User: How can a nanobody grip a site where greasy side chains lie among charged ones and the backbone of a strand? The target is the NADH:ubiquinone oxidoreductase 24 kD subunit from Bacillota.

Target sequence: MLVIQICVGSSCFLRGSREVIETVEKLINHYRLDDVVVLKGSFCMEHCNDGVTLKIGDKTFTGVNRESITGLFEKEVFEQLYGVKNDEPDQHK

Starting nanobody: QVQLVETGGGLVQPGGSLRLSCTASGFVYYLMDLTWYRQAPGKQRELVAVIDWFDNNENYTDSVRGRFTISRDNTKNMVYLQMNSLKPEDTAVYYCNVEDSESWGQGTQVTVSS

This is the structural model for those sequences.
């Protein structure tokens, strides 16, 4: 079970954690990962300066927002679940 | 901010029942562990019950196991504590909490008096 922790503290909530949560839930459903990926709220991540802080497995990501979460999810979740290197390093956006 | 409001306390005879409620606002309740604590006069606050965020597994301190039931309603952002077979030693102020946050509500007084 891969756990995604999202900061829901007051600062992160004001910086858009609700939108990030909703997007992650959509991505879990879209990729049919409901049995292998779970989402958890957390308060004490301390890194909510420019966006939302997430922890995917043991890795922490700061400054996450509605524009960056999809790419982060697709890269990190599949790498951590399956160990698959998706294509070459960094695909062009 | 975390805002917690406990309700449902009162005076009840031994063997009676009460249902406590906790409401929270400003965050996503269904993604977090929910707990009930209690504090009797002159004693330390103690854990009463936990409902797990992942699978809704319930856990209880030994003194209430089989008598109290924690539950949640994610559509209303509510957590409940059903207290049956109440005893004088259950007399305390009851508090709900979300995870191990440092934010506490006012609590709700439960008094079990013979």
């Amino acid at each position: 079970m891969l756990v995604i922790q999202i900061c829901v503290g007051s600062s992160c909530f004001l910086r858009g954690s609700r939108e990030v949560i909703e997007t992650v839930e959509k991505l879990i459903n879209h990729y049919r990962l409901d049995d292998v990926v779970v989402l958890k709220g957390s308060f004490c991540m301390e890194h909510c300066n420019d966006g939302v802080t997430l922890k995917i497995g043991d890795k922490t990501f700061t400054g996450v927002n509605r524009e960056s979460i999809t790419g982060l999810f697709e890269k990190e979740v599949f790498e951590q679940l399956y160990g698959v290197k998706n294509d070459e390093p960094d695909q062009h956006k | 901010q975390v805002q917690l409001v406990e309700t449902g306390g009162g005076l009840v005879q031994p063997g009676g029942s009460l249902r406590l409620s906790c409401t929270a606002s400003g965050f996503v309740y269904y993604l977090m562990d929910l707990t009930w604590y209690r504090q009797a006069p002159g004693k330390q606050r103690e854990l009463v019950a936990v409902i797990d965020w992942f699978d809704n597994n319930e856990n209880y301190t030994d003194s209430v196991r089989g008598r109290f039931t924690i539950s949640r309603d994610n559509t209303k952002n509510m957590v409940y504590l059903q207290m049956n077979s109440l005893k004088p030693e259950d007399t305390a102020v009851y508090y709900c909490n979300v995870e191990d946050s440092e934010s506490w509500g006012q609590g709700t007084q439960v008094t079990v008096s013979s």

Reply: It has to cover nonpolar surface, such as the target's I21 and F43, while finding partners for polar groups such as E25 and K40. Nothing here is measured: the structures are computed, and every effect is judged from a modelled interface. Numbering runs sequentially along each chain, with no antibody scheme. Each step mutates the reference, meaning the best binder so far.

User: The first step is V28P, F54H and S101G. The binder's V28 rests on target I21, F54 on M1 and V38, and S101 on F43. Summarise the consequence for binding.

Reply: Enhanced binding is predicted, and this becomes the reference. P28 reaches target V8 as well as I21, H54 keeps only V38, and G101 hardly meets F43. Binder Q1 loses its backbone hydrogen bond to target S10. Proline may stiffen CDR1 while covering more nonpolar surface, though the three mutations share the credit.

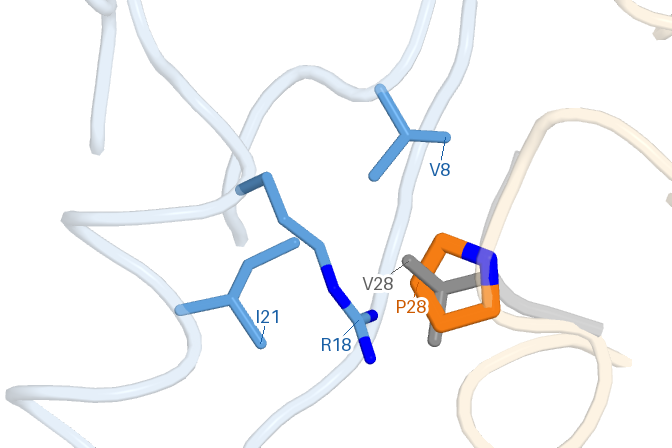
V28P near target V8, R18 and I21, with the old side chain gray, the new one orange and target residues blue. In every panel, a dashed line is a polar contact in that particular model; the discussion ignores those that don't recur across predictions.

User: Next come F27Y, L31T and V98I. F27 and V98 touch target F43, while L31 lies against I21, L39 and K40 and makes a backbone hydrogen bond with G41. Does the binder hold on more or less avidly?

Reply: Much less avidly, the model suggests, so the reference stays. No reliable arrangement emerges, which leaves explanations tentative. Threonine is shorter and more polar than leucine and may cover that patch poorly.

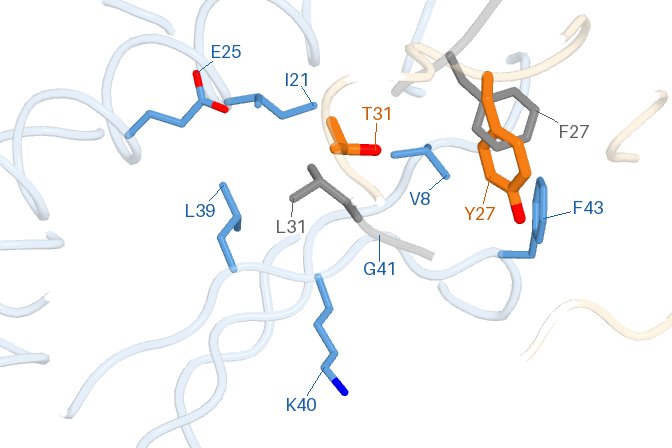
L31T and F27Y with target I21, L39, K40, G41 and F43.

User: Is binding worse or better with D33F, E99Q and D100R? D33 grazes target K40, E99 forms a salt bridge with it, and D100 touches C44.

Reply: Far worse, by prediction, with no dependable placement. Three negative charges vanish and a positive one arrives, which plausibly suits the target's lysine badly.

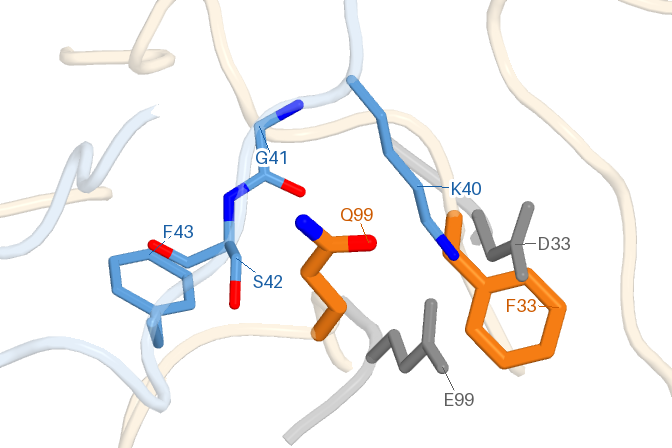
D33F and E99Q, laid onto the reference pose, near target K40 and F43.

User: Y30 leans on target E25 and hydrogen bonds to it, L31 covers I21 and L39, V98 meets F43, and D100 meets C44. True or false: Y30G, L31I, V98I and D100P together would outperform the reference.

Reply: False, they are expected to underperform badly, and the complex is unresolved. Glycine removes both ring and hydroxyl, and isoleucine branches closer to the backbone than leucine, so CDR1 may lose its fit.

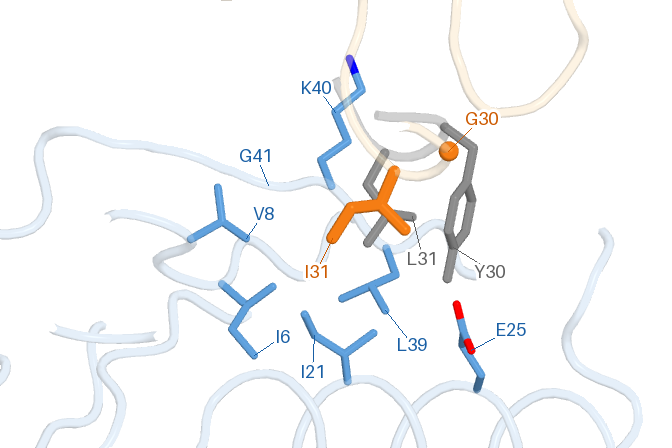
L31I and Y30G with target I21, E25, L39 and G41.

User: Summarise the effect of V98A and D100F, where the CDR3 residues touch target F43 and C44 respectively.

Reply: Reduced binding is predicted, so neither is kept. A98 only brushes F43, and F100 only brushes C44. Alanine is probably too short to cover the target's ring, and the added phenylalanine appears to find little to lie against.

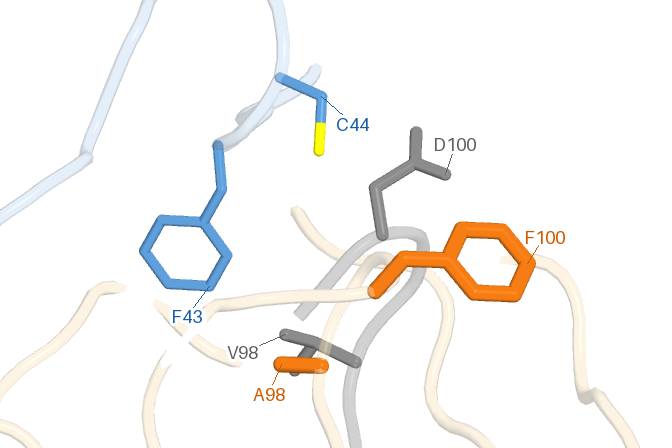
D100F and V98A beside target F43 and C44.

User: P28 sits on target V8 and I21, and Y30 bonds to E25. After P28E and Y30N, is binding more or less avid?

Reply: Far less avid, it seems from the prediction, which gives no trustworthy contacts. Glutamate would bring charge onto a nonpolar patch, and asparagine may fall short of E25.

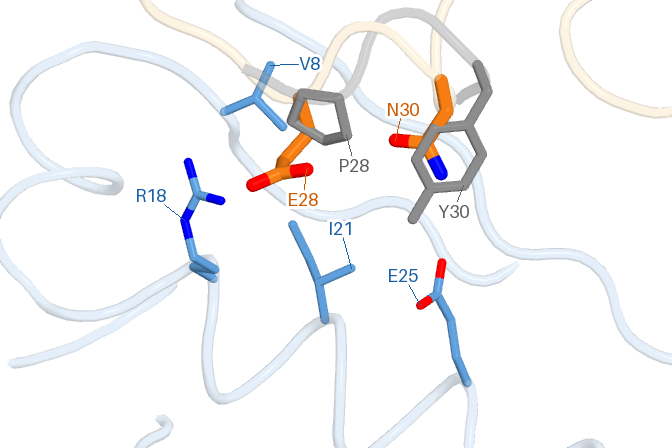
P28E and Y30N near target V8, R18, I21 and E25.

User: Y30F, L31R and D100N alter the binder's contacts with E25, the I21 and L39 patch, and C44. Worse or better?

Reply: Much worse in the model, with the binder's position uncertain. Phenylalanine lacks the hydroxyl that bonds to E25, and arginine would put a positive charge beside target K40. Either could be responsible.

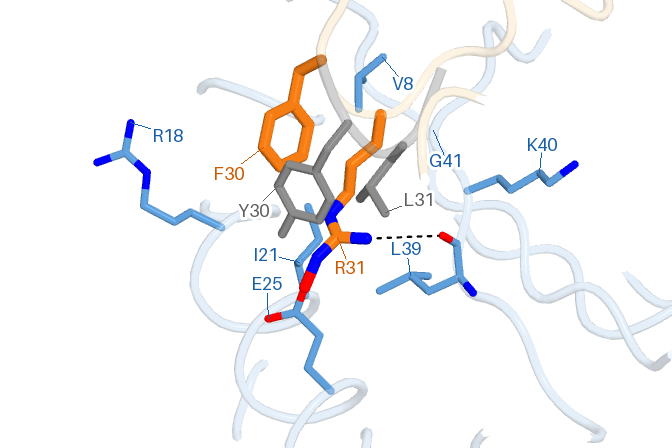
L31R and Y30F with target I21, E25, L39 and K40.

User: W53, in CDR2, lies along target V38, L39 and K40 and hydrogen bonds to the L39 backbone. L31 shares L39 and K40, and D100 touches C44. True or false: L31M, W53Y and D100S would beat the reference.

Reply: False, the variant is predicted to fall far behind, without a settled binding mode. These look like mild swaps, but flexible methionine may not reproduce leucine's shape. The part played by the other two is unclear.

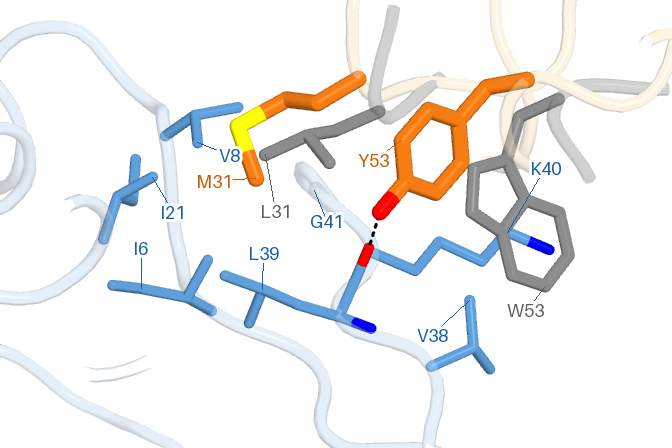
L31M and W53Y with target I21, V38, L39 and K40.

User: Summarise the consequence of F27M, P28L, Y30R and W53E. The old residues meet target F43, V8 and I21, E25, and the V38 to K40 stretch, respectively.

Reply: Sharply reduced binding is expected, and no credible complex forms. Arginine and glutamate might seem to complement target E25 and K40, but any such benefit is apparently outweighed when three CDR1 contacts change at once.

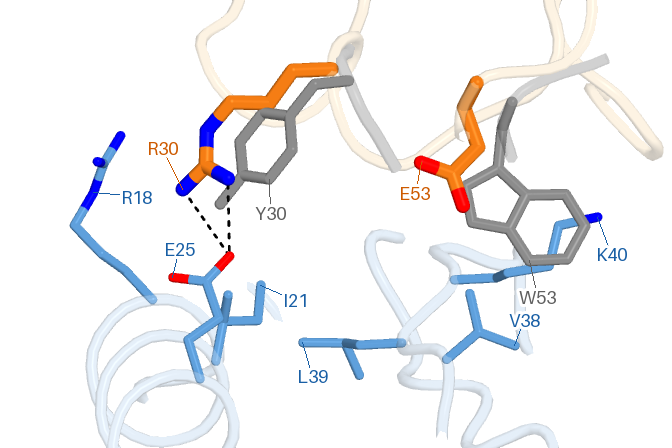
W53E and Y30R near target E25, V38, L39 and K40.

User: P28 touches target V8 and I21, L31 touches I21 and the strand, and H54 touches V38. More or less avid after P28S, L31M and H54I?

Reply: Much less avid, as modelled, with no clear docking. Serine gives up proline's rigidity and nonpolar ring. L31M also features in a second large loss, though again in company.

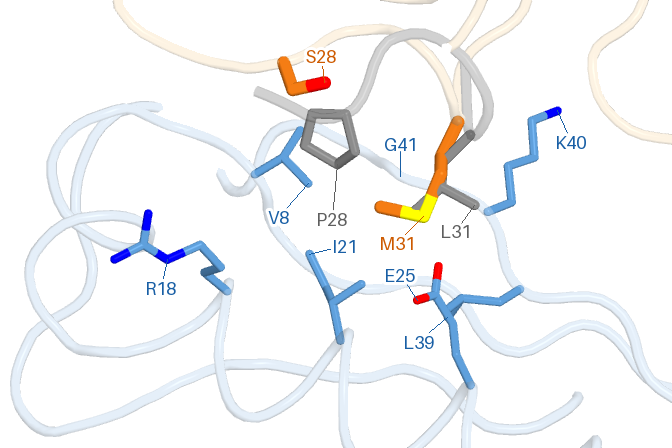
L31M and P28S with target V8, I21, L39 and K40.

User: Is binding worse or better with F27Y, D33E, V98Y and D100E? F27 and V98 flank target F43, D33 skims K40, and D100 meets C44.

Reply: Far worse, the prediction says, and the new contacts cannot be read. The charges are preserved but every side chain grows, so crowding, especially around F43, is a reasonable guess.

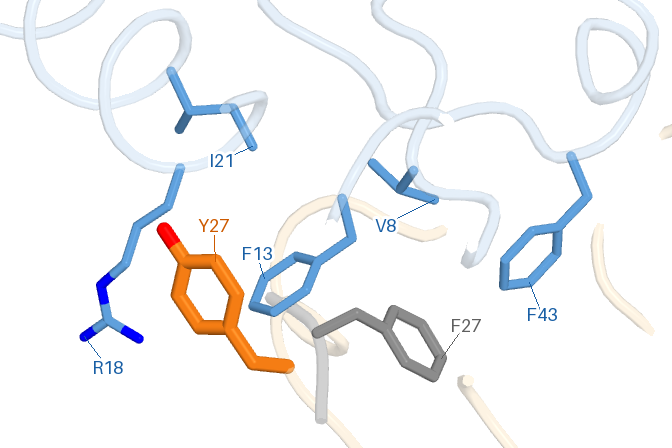
F27Y near target V8, F13 and F43.

User: True or false: P28R, Y30Q and D33L would outperform the reference. P28 rests on target V8 and I21, Y30 on E25, and D33 lightly on K40.

Reply: False, a large drop is predicted, with no convincing fit. Arginine at 28 could be repelled by nearby target R18, while the binder also loses its ring at E25 and an acid near K40.

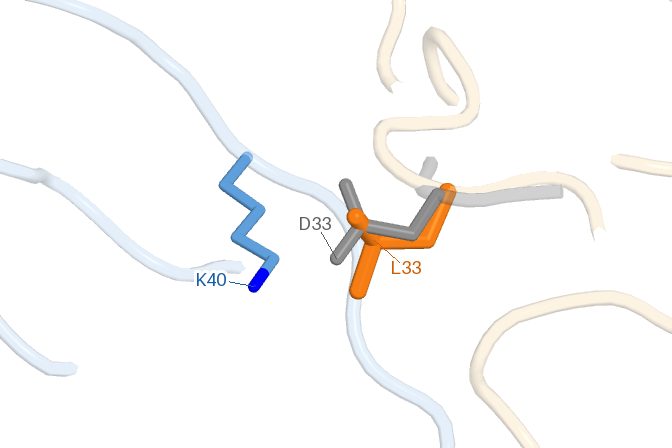
D33L, laid onto the reference pose, beside target K40.

User: Summarise V98L with E99Y, which replace a contact with target F43 and the salt bridge to K40.

Reply: Greatly reduced binding is predicted, and the model cannot place the binder firmly. Tyrosine cannot supply glutamate's charge, and leucine may fit F43 less well than compact valine.

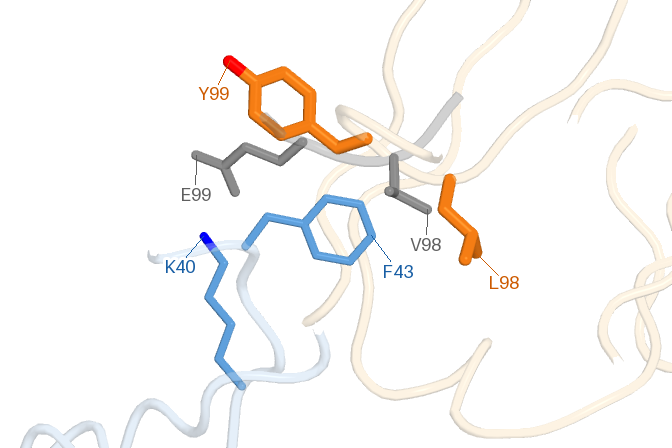
V98L and E99Y with target K40 and F43.

User: F27 meets target F43, P28 meets V8 and I21, Y30 bonds to E25, and G101 scarcely reaches F43. More or less avid after F27W, P28R, Y30H and G101S?

Reply: Far less avid, by the computation, with no stable pose to inspect. G101S merely restores the starting residue, so suspicion falls on the added bulk and charge in CDR1 and the loss of its tyrosine.

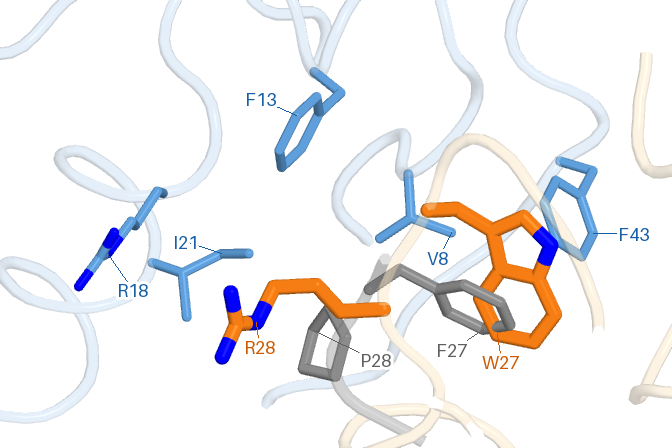
P28R and F27W near target V8, F13, R18, I21 and F43.

User: What about P28S, D100N, G101R and E102G? P28 covers target V8 and I21, D100 touches C44, G101 grazes F43, and E102 sits near the like-charged E46. Worse or better?

Reply: Much worse is the prediction, and the geometry is undetermined. Removing a possible repulsion does not rescue this set. Losing proline or making CDR3 more positive may cost more.

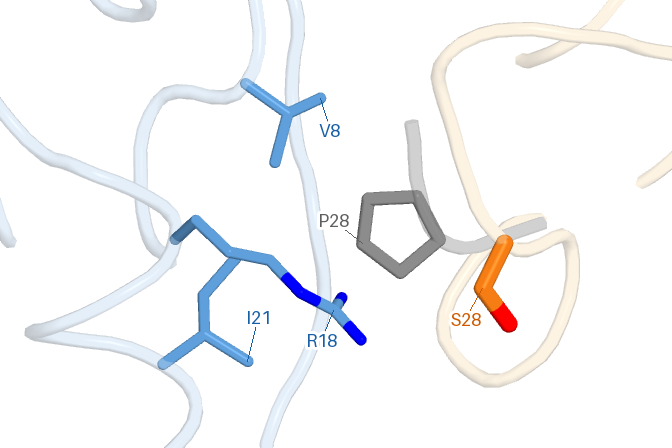
P28S, laid onto the reference pose, near target V8, R18 and I21.

User: True or false: Y29F, W53S, E58P and G101N would outperform the reference. Y29 and E58 have no steady target contact, W53 lines V38 to K40 and bonds to the L39 backbone, and G101 brushes F43.

Reply: True, it is predicted to do so, and it becomes the reference. S53 only grazes K40, but binder D52 gains a salt bridge to that lysine and H54 reaches target M1. N101 now lies against F43, while F29 and P58 make no lasting contact. Removing the bulky tryptophan may let CDR2 settle differently, although no mutation is isolated. Since tyrosine and glutamate at 53 appear in losing variants, replacing tryptophan is no guarantee.

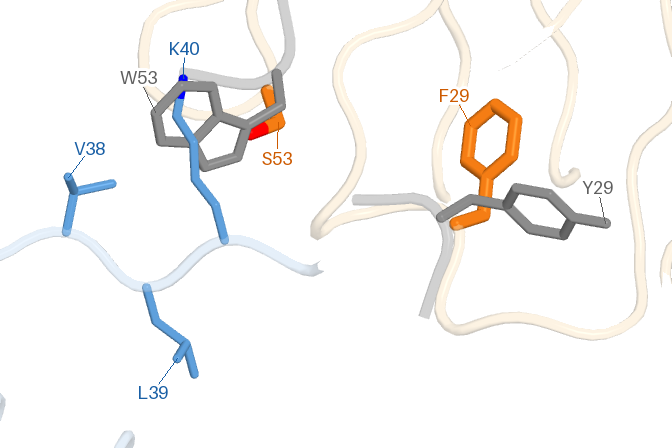
W53S and Y29F with target V38, L39 and K40.

User: Summarise L31Y, M32W and H54F. L31 lies on target I21, L39 and K40, M32 on V8, G41 and F43, and H54 on M1 and V38.

Reply: Strongly reduced binding is expected, with no reliable complex, so the reference stands. H54F returns to the starting residue. The likelier trouble is two large rings crowding positions that already lie close against the target's strand.

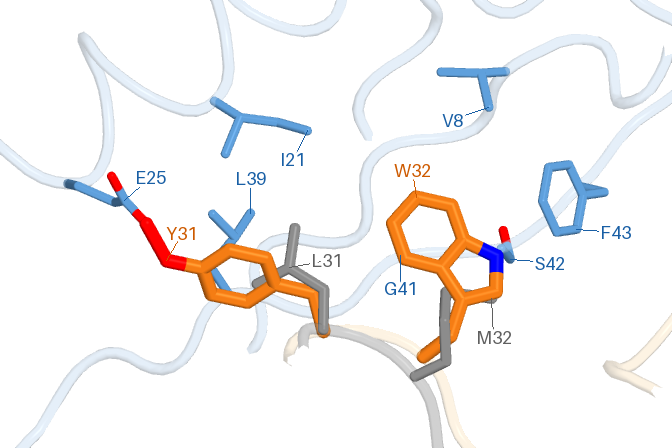
L31Y and M32W with target V8, I21, L39, G41 and F43.

User: N56 has no regular target contact, and D100 now rests on F43. After N56G and D100G, is binding more or less avid?

Reply: More avid, the prediction suggests, and both are carried forward. G56 still has no steady contact, and G100 hardly touches F43, so the contacts do not explain the gain. Glycine might ease loop strain or spare the target's ring a charged neighbour.

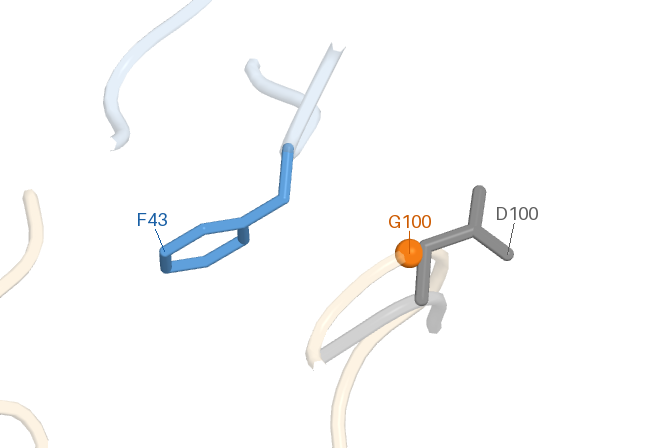
D100G beside target F43.

User: Which design comes out best overall?

Reply: That last variant, carrying V28P, Y29F, W53S, F54H, N56G, E58P, D100G and S101N relative to the start. It is predicted to bind far better than the starting nanobody, though the modelled interface is only moderately confident.

Final sequence: QVQLVETGGGLVQPGGSLRLSCTASGFPFYLMDLTWYRQAPGKQRELVAVIDSHDGNPNYTDSVRGRFTISRDNTKNMVYLQMNSLKPEDTAVYYCNVEGNESWGQGTQVTVSS

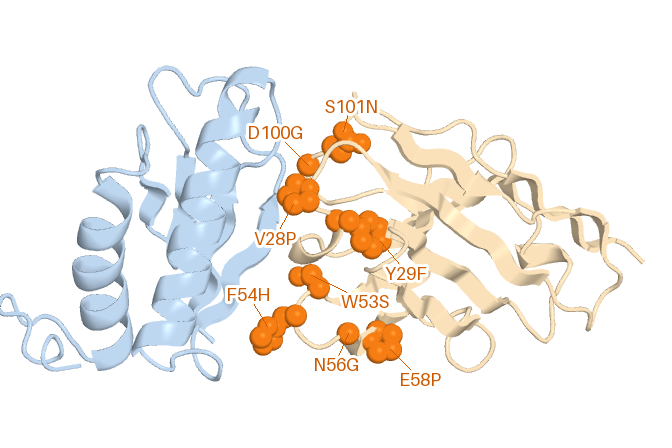
The final complex, with the target pale blue, the binder pale orange and side chains that differ from the start as orange spheres.

User: What does this target want from a binder?

Reply: The predictions favor a closely fitted CDR1. Proline at 28 covers target V8, and tyrosine at 30 offers a ring and a hydrogen bond to E25. Leucine at 31 lies on I21, L39 and K40 and pairs its backbone with G41, while methionine at 32 spans V8 and G41 to F43.

They also favor mostly nonpolar cover for target F43, supplied by binder V2, F27, M32 and V98 with help from N101. Target K40 suits nearby acids, here D33 and D52, and binder H54 covers M1 and V38. Small residues at 53 and 100 appear in improved designs.

They disfavor charge at 28, extra bulk at 27, 31 or 32, resizing V98 and stripping acids from around K40. Every variant that replaces Y30 or L31 is predicted to bind far worse. All the mutations come in groups, however, so these preferences are inferred from patterns across the steps.